# Swapping residues in a minibinder for an MmcQ/YjbR protein

The target was an MmcQ/YjbR family DNA-binding protein from Actinomycetes.

Target sequence: MNGKALQGTAQKRAEELPATTLYSFEPGWEAARVVDKWFMLMTEVPGRPVVIVKSRPDDALALCAAYADITPGYHMNKRHWITLAPGNSIDKKLVRDLVTESYRLVVGNLPKSRRPVDPMRFGTG

Starting binder: MIEFSEEFEKRADILLKKVKEVVGYPLEELREIFREKARKSGGSLSVAVLALQLVSELQDEEDDQ

Predicted starting complex, target first:
């Protein structure tokens, strides 16, 4: 998938998620947060629009190994963050699923009283 | 020791307030951590990149508990 489709898909999915705010953290860096915590960033590595999402460390290792267009987080904690790049190894469904999983992980780490949804009922595990 | 320009410090202060909104650390503590990361990079990383690393590392430390 191309870079515009990649970021457009990720942004659309993030905007559908409850209690999500997208904002410009810095020129060239847009962040999505649920309540006050980041679960997705969008930026351009020169010539390449990318999406950065949180993942479980074991899942991050497996995804980076299985997909040519998934690498460790660009300028982020590489243990917990992965970078989705334009290319032929990822598609719209995978991008949406990974954005949803990042959101669920971050919601699951919020204090129970601050969770906008039950992370077990929302999206796939 | 690496000497930071006035523009770097001004931009850092703006971004660290945004970092505080995400991670909730005292601003003085964030400044100390931020400057240490900048020194370790040898001045090769932008203010924005340093702030991103800072948020991701501190947010993940909270989540690893």
């Amino acid at each position: 998938m191309n870079g515009k489709a990649l970021q457009g898909t990720a942004q659309k999915r993030a905007e559908e998620l409850p209690a999500t705010t997208l904002y410009s953290f810095e020129p060239g860096w847009e962040a999505a947060r649920v309540v006050d915590k980041w679960f997705m960033l969008m930026t351009e590595v020169p010539g390449r629009p990318v999406v950065i999402v949180k993942s479980r460390p074991d899942d991050a290792l497996a995804l980076c190994a299985a997909y040519a267009d998934i690498t460790p987080g660009y300028h982020m904690n590489k243990r917990h963050w992965i970078t989705l790049a334009p290319g032929n190894s990822i598609d719209k469904k995978l991008v949406r699923d990974l954005v949803t999983e990042s959101y669920r992980l971050v919601v699951g780490n919020l204090p129970k009283s601050r969770r906008p949804v039950d992370p077990m009922r929302f999206g796939t595990g | 020791m690496i000497e930071f320009s006035e523009e770097f410090e001004k931009r850092a202060d703006i971004l660290l307030k945004k970092v505080k909104e995400v991670v909730g650390y005292p601003l003085e503590e964030l400044r100390e951590i931020f400057r240490e990361k900048a020194r370790k990079s040898g001045g090769s990383l932008s203010v924005a990149v340093l702030a991103l690393q800072l948020v991701s590392e501190l947010q993940d430390e909270e989540d690893d508990q």

All structures and outcomes here came from computational prediction, and none was confirmed by experiment.

## Mutant 1

Val23Leu/Ala51Ser/Ser56Asn weakened predicted affinity relative to the starting binder, which remained the reference. Originally, binder Ala51 lay against target Phe25, while binder Ser56 touched target Met76 and hydrogen-bonded to the Asn77 backbone. Binder Val23 only grazed target Lys37. The mutant could not be placed reliably on the target, so its contacts were unknown.

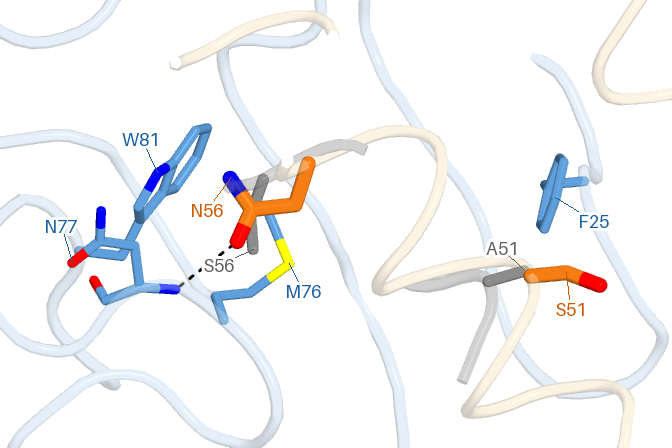
Ser56Asn and Ala51Ser near target Phe25, Met76, Asn77 and Trp81, with old side chains gray, new ones orange and target residues blue. Here and below, any dashes link polar atoms that lie close in one sampled model; the description keeps to bonds found in a majority of the models.

## Mutant 2

The Ala51Glu/Ser56Met variant was expected to bind more weakly than the reference and was dropped. Again, no trustworthy binding arrangement emerged. Replacing alanine's methyl with a charged side chain beside target Phe25 was plausibly costly, and methionine lacks serine's hydrogen-bonding hydroxyl, but the effects could not be separated.

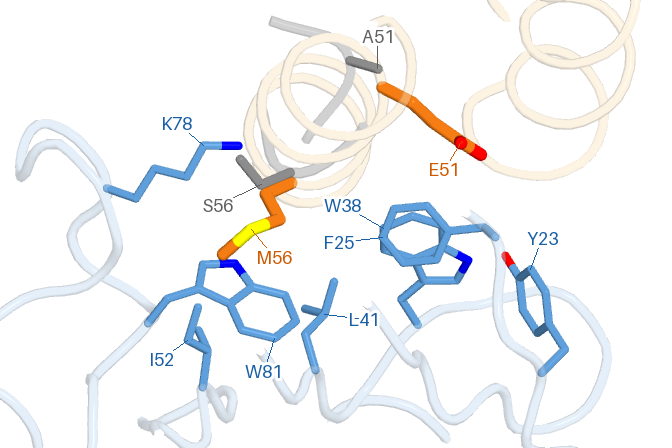
Ser56Met and Ala51Glu with target residues including Phe25, Trp38, Leu41 and Trp81.

## Mutant 3

After Leu15Tyr/Val49Ile/Leu52Ile, predicted binding improved, and this mutant became the reference. Binder Tyr15 kept leucine's contacts with target Phe25 and Glu26 and added a hydrogen bond to Glu26, which a leucine side chain cannot make. The larger binder Ile49 reached target Trp29 as well as His75. Binder Ile52 stayed against target Phe25, Trp29 and Trp38 but left Met76. The new hydrogen bond and extra aromatic coverage probably helped, though no swap was tested alone.

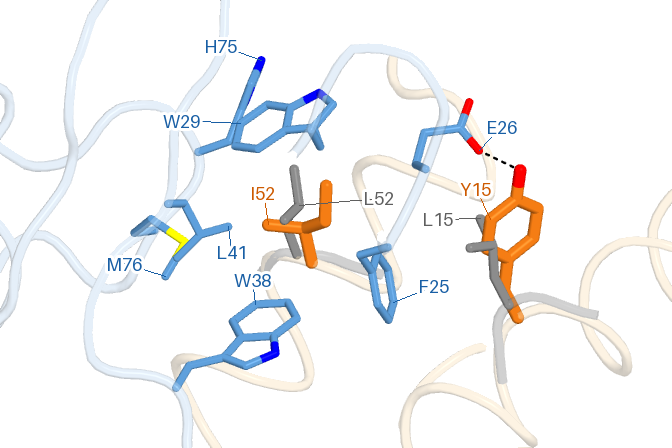
Leu52Ile and Leu15Tyr with target residues including Phe25, Glu26, Trp29, Trp38 and Met76.

## Mutant 4

The Ile52Leu/Val55Ile/Glu62Lys variant was predicted to associate about as readily as the reference and was not kept. Binder Leu52 traded target Phe25 for Leu41, His75 and Met76, while binder Ile55 picked up Phe25 alongside Trp38. Reversing the charge at binder position 62 removed a salt bridge to target Lys37, and binder Ser56, Asp60 and Asp63 lost some packing. Gains and losses may have cancelled.

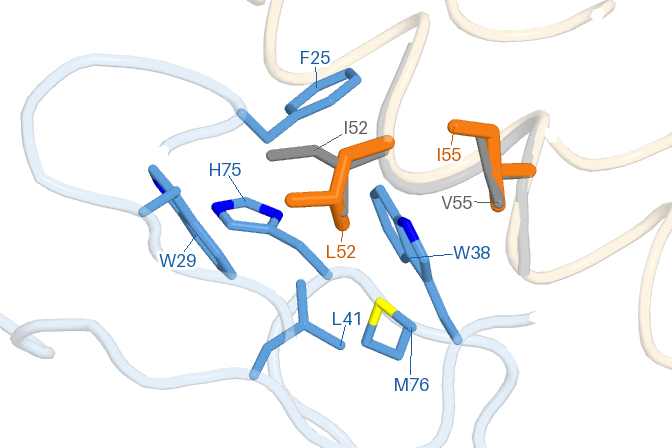
Ile52Leu and Val55Ile among target Phe25, Trp29, Trp38, Leu41, His75 and Met76.

## Mutant 5

Taking on Val23Leu/Gln53Glu/Asp63Gly brought essentially no change in computed binding, so the reference stood. Binder Leu23, like valine, only brushed target Lys37, and binder Glu53 added a hydrogen bond to target His75. Glycine gave up Asp63's salt bridge to target Lys54 and hydrogen bond to target Asn109, and neighboring binder Asp64 lost its hydrogen bond to target His80. Either those contacts mattered little or the new bond compensated.

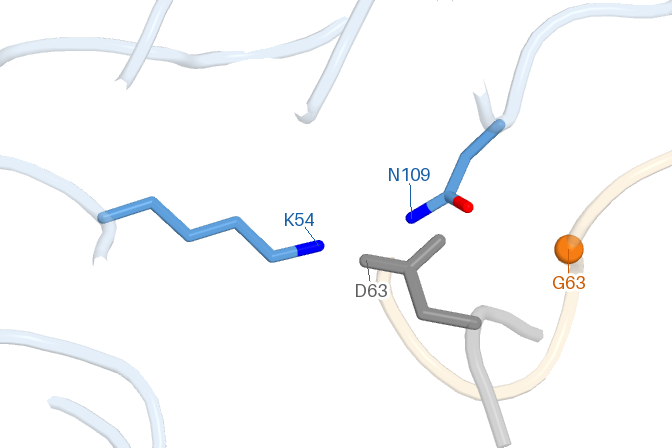
Asp63Gly beside target Lys54 and Asn109.

## Mutant 6

Modeling suggested that with Ile49Tyr/Glu57Met/Asp63Gly the binder lost affinity, and the swaps were discarded. Binder Tyr49 met target Trp29 and His75 as isoleucine had, binder Met57 lost glutamate's faint touch on target Asn77, and Gly63 again gave up the salt bridge to target Lys54. Asp63Gly had been tolerated in mutant 5, so either its new companions hurt or it needed Glu53 to offset it.

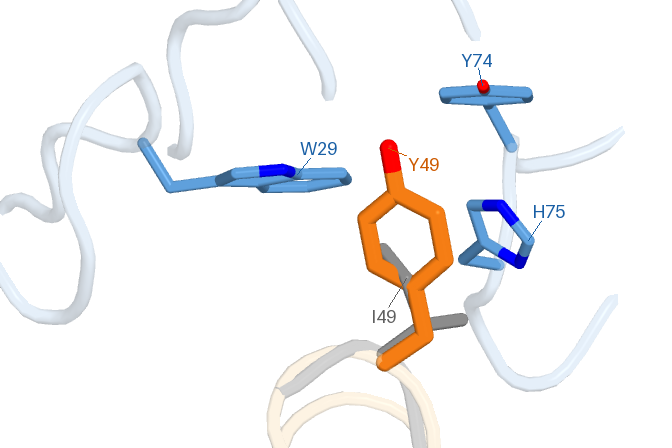
Ile49Tyr beside target Trp29, Tyr74 and His75.

## Mutant 7

Lys18Arg/Ala48Met/Val55Ala lowered predicted affinity, leaving the reference in place. Binder Arg18 kept the hydrogen bond to the target Phe25 backbone and added a salt bridge to Glu26, while binder Met48 extended to target Trp29. Binder Ala55 still touched target Trp38, but binder Ala51 came away from Phe25. The added contacts may have come at the expense of a close fit against these aromatic rings.

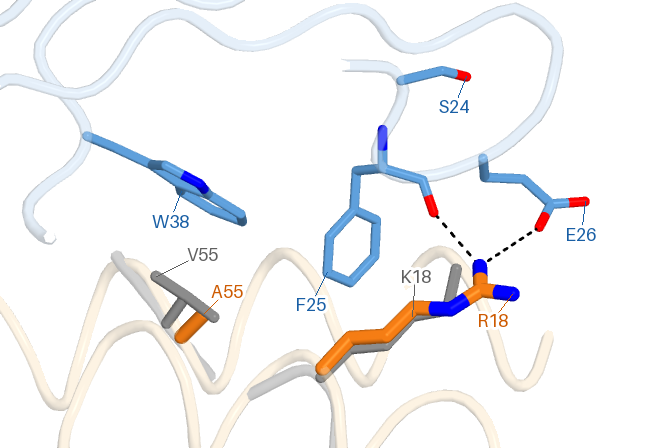
Lys18Arg and Val55Ala with target Ser24, Phe25, Glu26 and Trp38.

## Mutant 8

The Val22Tyr/Val23Asp/Ser56Met variant was expected to show weaker binding than the reference and was set aside. Binder Tyr22 hydrogen-bonded to target Arg33 and Trp38 but lost valine's backbone hydrogen bond to target Lys37, and binder Asp23 made no lasting contact. Binder Met56 reached target Trp38 and Leu41 while giving up the bond to the Asn77 backbone. Hydrogen bonds from binder Lys18 to target Phe25 and binder Asp60 to target Asn77 also vanished, suggesting that the bulkier residues shifted the binder.

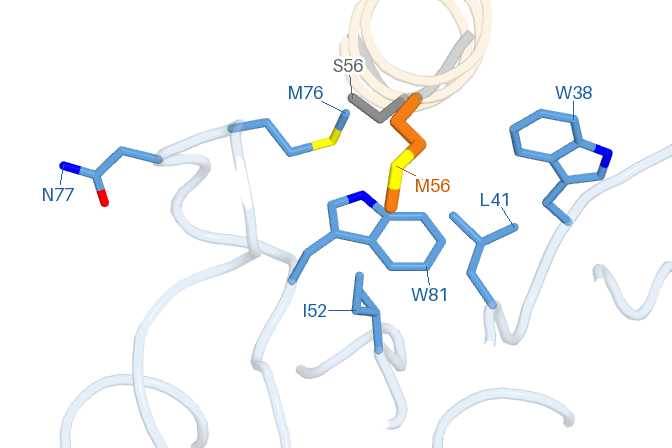
Ser56Met with target residues including Trp38, Leu41, Met76, Asn77 and Trp81.

## Mutant 9

Following Glu9Phe/Gln53Glu, computed binding improved, and both swaps entered the reference. Binder position 9 had no stable target contact before or after. Binder Glu53 kept glutamine's packing against target His75 and added a hydrogen bond, a natural pairing of carboxylate and imidazole, while binder Ser56 lost contact with target Trp81. The new bond was the likeliest visible explanation, perhaps masked by Asp63Gly in mutant 5, but an indirect contribution from Phe9 remained possible.

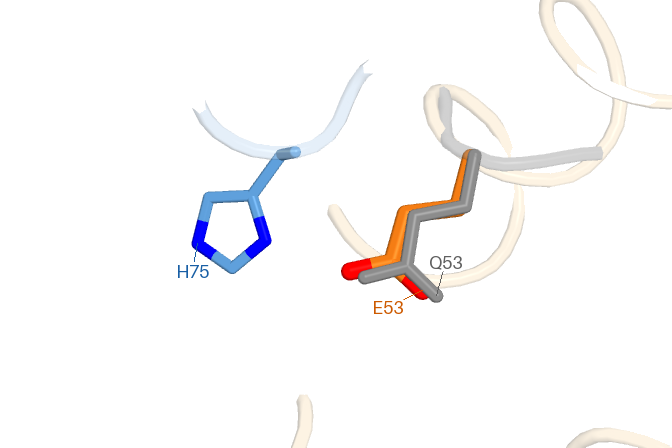
Gln53Glu beside target His75.

## Mutant 10

The Phe4Leu/Gln59Met/Asp60Ala variant was predicted to associate more readily than the reference and replaced it. Binder Gln59 had touched target Lys37 and Trp38 and hydrogen-bonded to the Trp38 backbone; methionine instead lay against target Trp38 and Trp81. Binder Ala60 stayed against target Asn77 and His80 without aspartate's salt bridge to Lys54 or hydrogen bonds to Asn77 and Trp81. Binder Asp63 gained contact with target His80, and position 4 stayed off the interface.

Burying polar groups costs them their water, so nonpolar side chains may have suited this tryptophan-rich patch better despite the lost bonds.

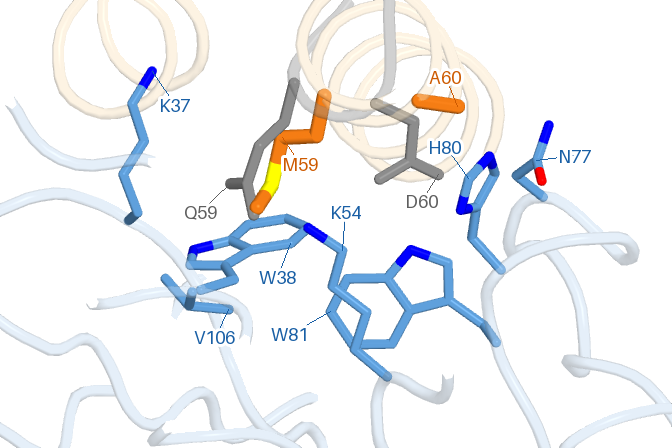
Gln59Met and Asp60Ala with target residues including Trp38, Lys54, Asn77, His80 and Trp81.

## Mutant 11

When the binder took on Met1Gln/Ser5Thr/Arg39Glu, the result was better predicted binding, and all three swaps were carried forward. Binder positions 1 and 5 sat in the N-terminal loop and position 39 in helix 2. None engaged the target consistently before or after, so the contacts did not explain the gain.

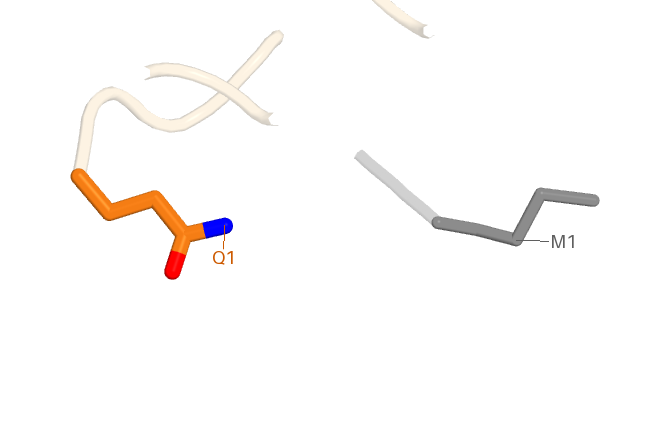
Met1Gln, with the old binder overlaid on the new pose and no target residue near enough to draw.

## Mutant 12

Modeling suggested that upon Ser41Ala/Glu62Gln the binder roughly retained its affinity, and the reference was unchanged. Binder position 41, in helix 2, lay outside the interface. Binder Gln62 replaced the salt bridge to target Lys37 with a hydrogen bond, and binder Asp63 slipped off target His80. As in mutant 4, a negative charge at position 62 appeared dispensable.

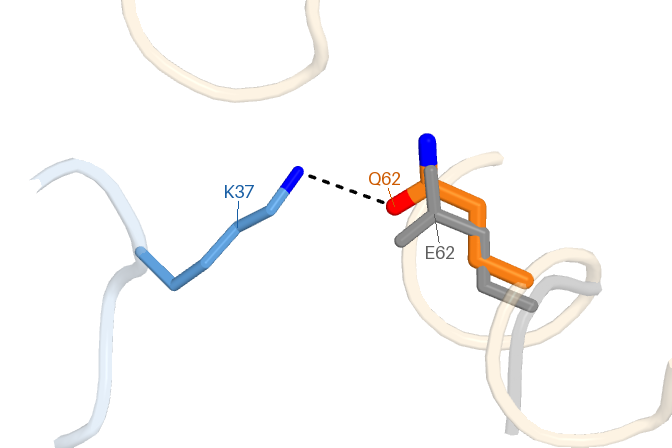
Glu62Gln beside target Lys37.

## Mutant 13

The Glu32Ala/Ser41Ala variant was expected to bind on par with the reference and was not adopted. Both positions were in binder helix 2, with no persistent target contact in either form. Alanine generally sits comfortably in helices, consistent with the neutral result.

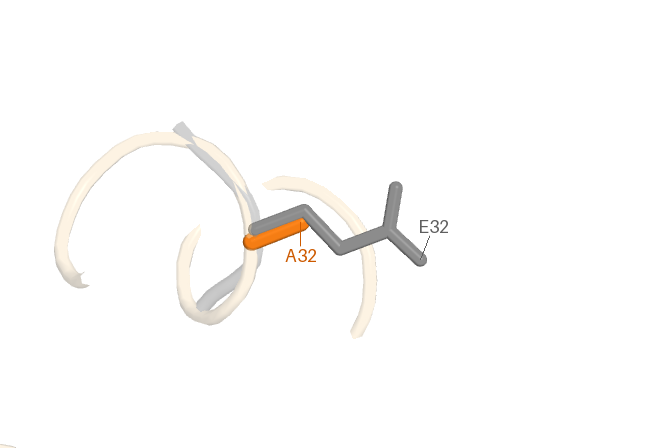
Glu32Ala, with no target residue close enough to show.

## Mutant 14

With Ile2Phe/Glu21Pro/Glu61Lys, predicted binding was reduced, and the reference stayed. Binder positions 2 and 61 remained off the interface. Binder Glu21 had skimmed target Arg33 and Asp36, whereas proline only grazed Asp36. Target Phe25 gained contact with binder Val19 but lost binder Ala51. Proline can distort a helix, but these small contact changes did not identify a cause.

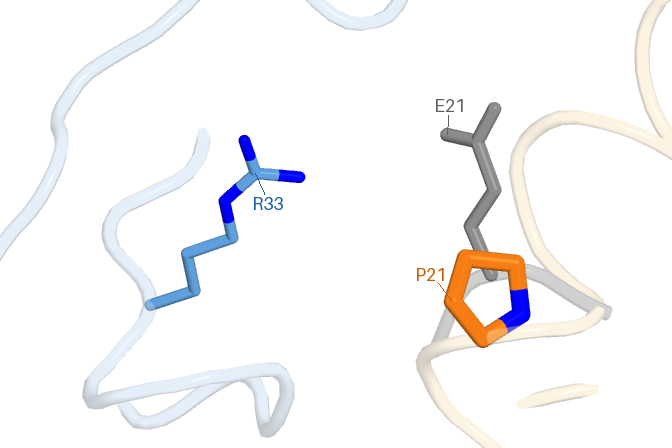
Glu21Pro near target Arg33.

## Mutant 15

The Ala48Glu/Glu53Arg variant was predicted to associate less readily than the reference and was dropped. Binder Ala48 had rested against target Glu26, so glutamate there brought negative charges together. Binder Arg53 still hydrogen-bonded to target His75 but no longer lay against it. Repulsion and lost packing were both plausible costs, apparently outweighing new contacts from binder Ser56 and Glu57 to target Trp81 and Asn77, respectively.

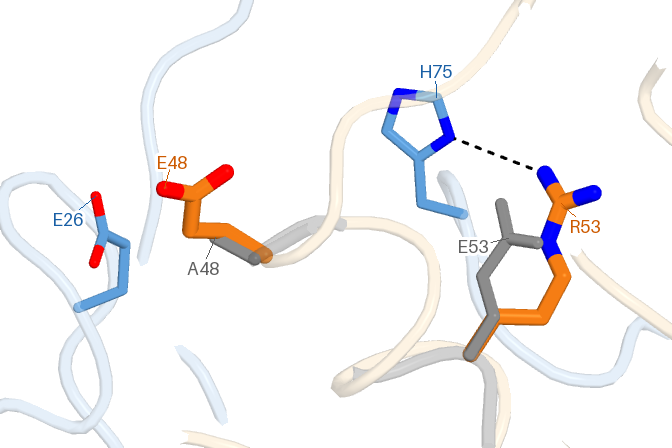
Ala48Glu and Glu53Arg with target Glu26 and His75.

## Mutant 16

Giving the binder Lys18Arg/Val55Ala/Ala60Ser resulted in a computed loss of binding, so the reference held. Binder Arg18 kept lysine's contacts with target Phe25, which binder Val19 now touched too, and binder Ala55 remained against target Trp38. Binder Ser60 added a hydrogen bond to target Asn77. These contacts did not explain the loss, although Lys18Arg/Val55Ala had also been part of the setback in mutant 7.

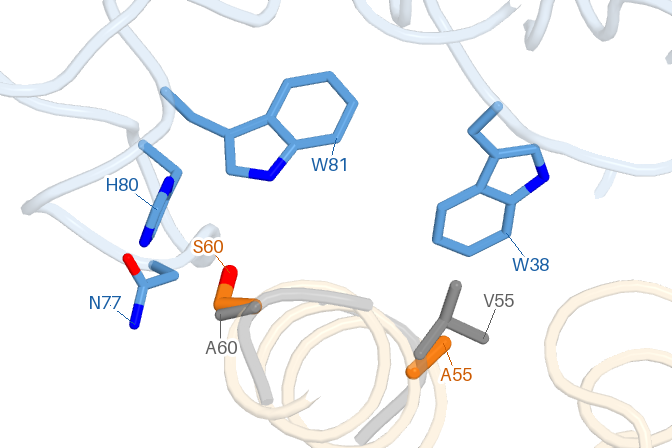
Ala60Ser and Val55Ala with target Trp38, Asn77, His80 and Trp81.

## Mutant 17

Modeling suggested that after Glu21Pro/Val55Ala the binder kept about the same affinity, and neither swap was retained. Binder Pro21 settled against target Asp36, binder Ala55 still met target Trp38, and binder Val19 gained target Phe25. Since these swaps were tolerated together, the losses in mutants 7, 14 and 16 probably depended on their companions, with Lys18Arg a shared suspect in 7 and 16.

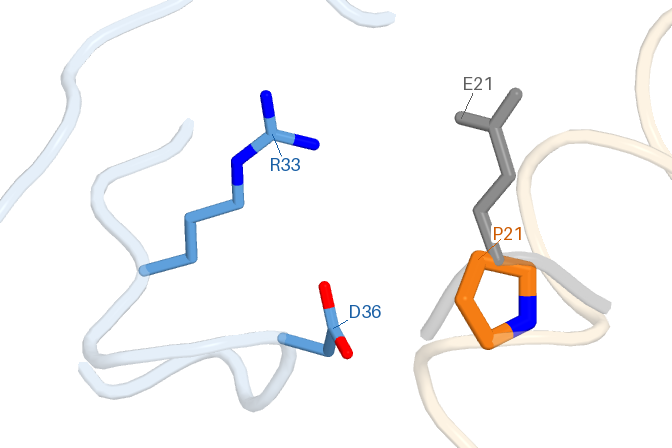
Glu21Pro near target Arg33 and Asp36.

## What the target wanted from a binder

The best design was mutant 11, predicted to bind far better than the start. It combined Leu15Tyr/Val49Ile/Leu52Ile, Glu9Phe/Gln53Glu, Phe4Leu/Gln59Met/Asp60Ala and Met1Gln/Ser5Thr/Arg39Glu.

Final binder: QIELTEEFFKRADIYLKKVKEVVGYPLEELREIFREKAEKSGGSLSVAILAIELVSELMAEEDDQ

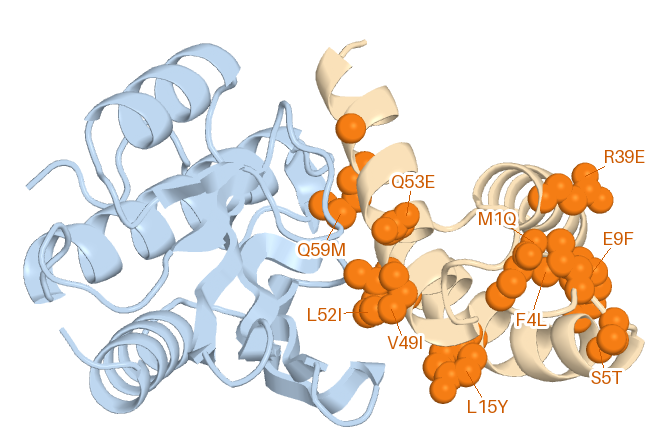
The final complex, with the target pale blue, the binder pale orange and side chains that differ from the start as orange spheres.

The predictions favored a largely nonpolar face on binder helix 3, with Ile49, Ile52, Val55 and Met59 covering target Phe25, Trp29, Trp38 and Trp81. They also favored small binder residues alongside: Ala48 at target Glu26, Ala51 at Phe25, Ser56 at Met76 and the Asn77 backbone, and Ala60 at Asn77 and His80.

Around that core, the preferred design used hydrogen bonds from binder Tyr15 to target Glu26, binder Lys18 to the target Phe25 backbone, the binder Val22 backbone to target Lys37, and binder Glu53 to target His75. Its acidic Glu62, Asp63 and Asp64 paired with target Lys37, Lys54 and Arg79, though position 62 looked tolerant and Asp63 was once removed without a net predicted cost.

Because swaps always came in groups, the warnings remain inferences. The predictions disfavored binders with an acid facing target Glu26, larger side chains at positions 22, 48, 51 or 56, tyrosine at 49, or arginine at 18 or 53. Overall, they appeared to favor a snug fit over the target's aromatic patch above extra contacts made by bulkier residues.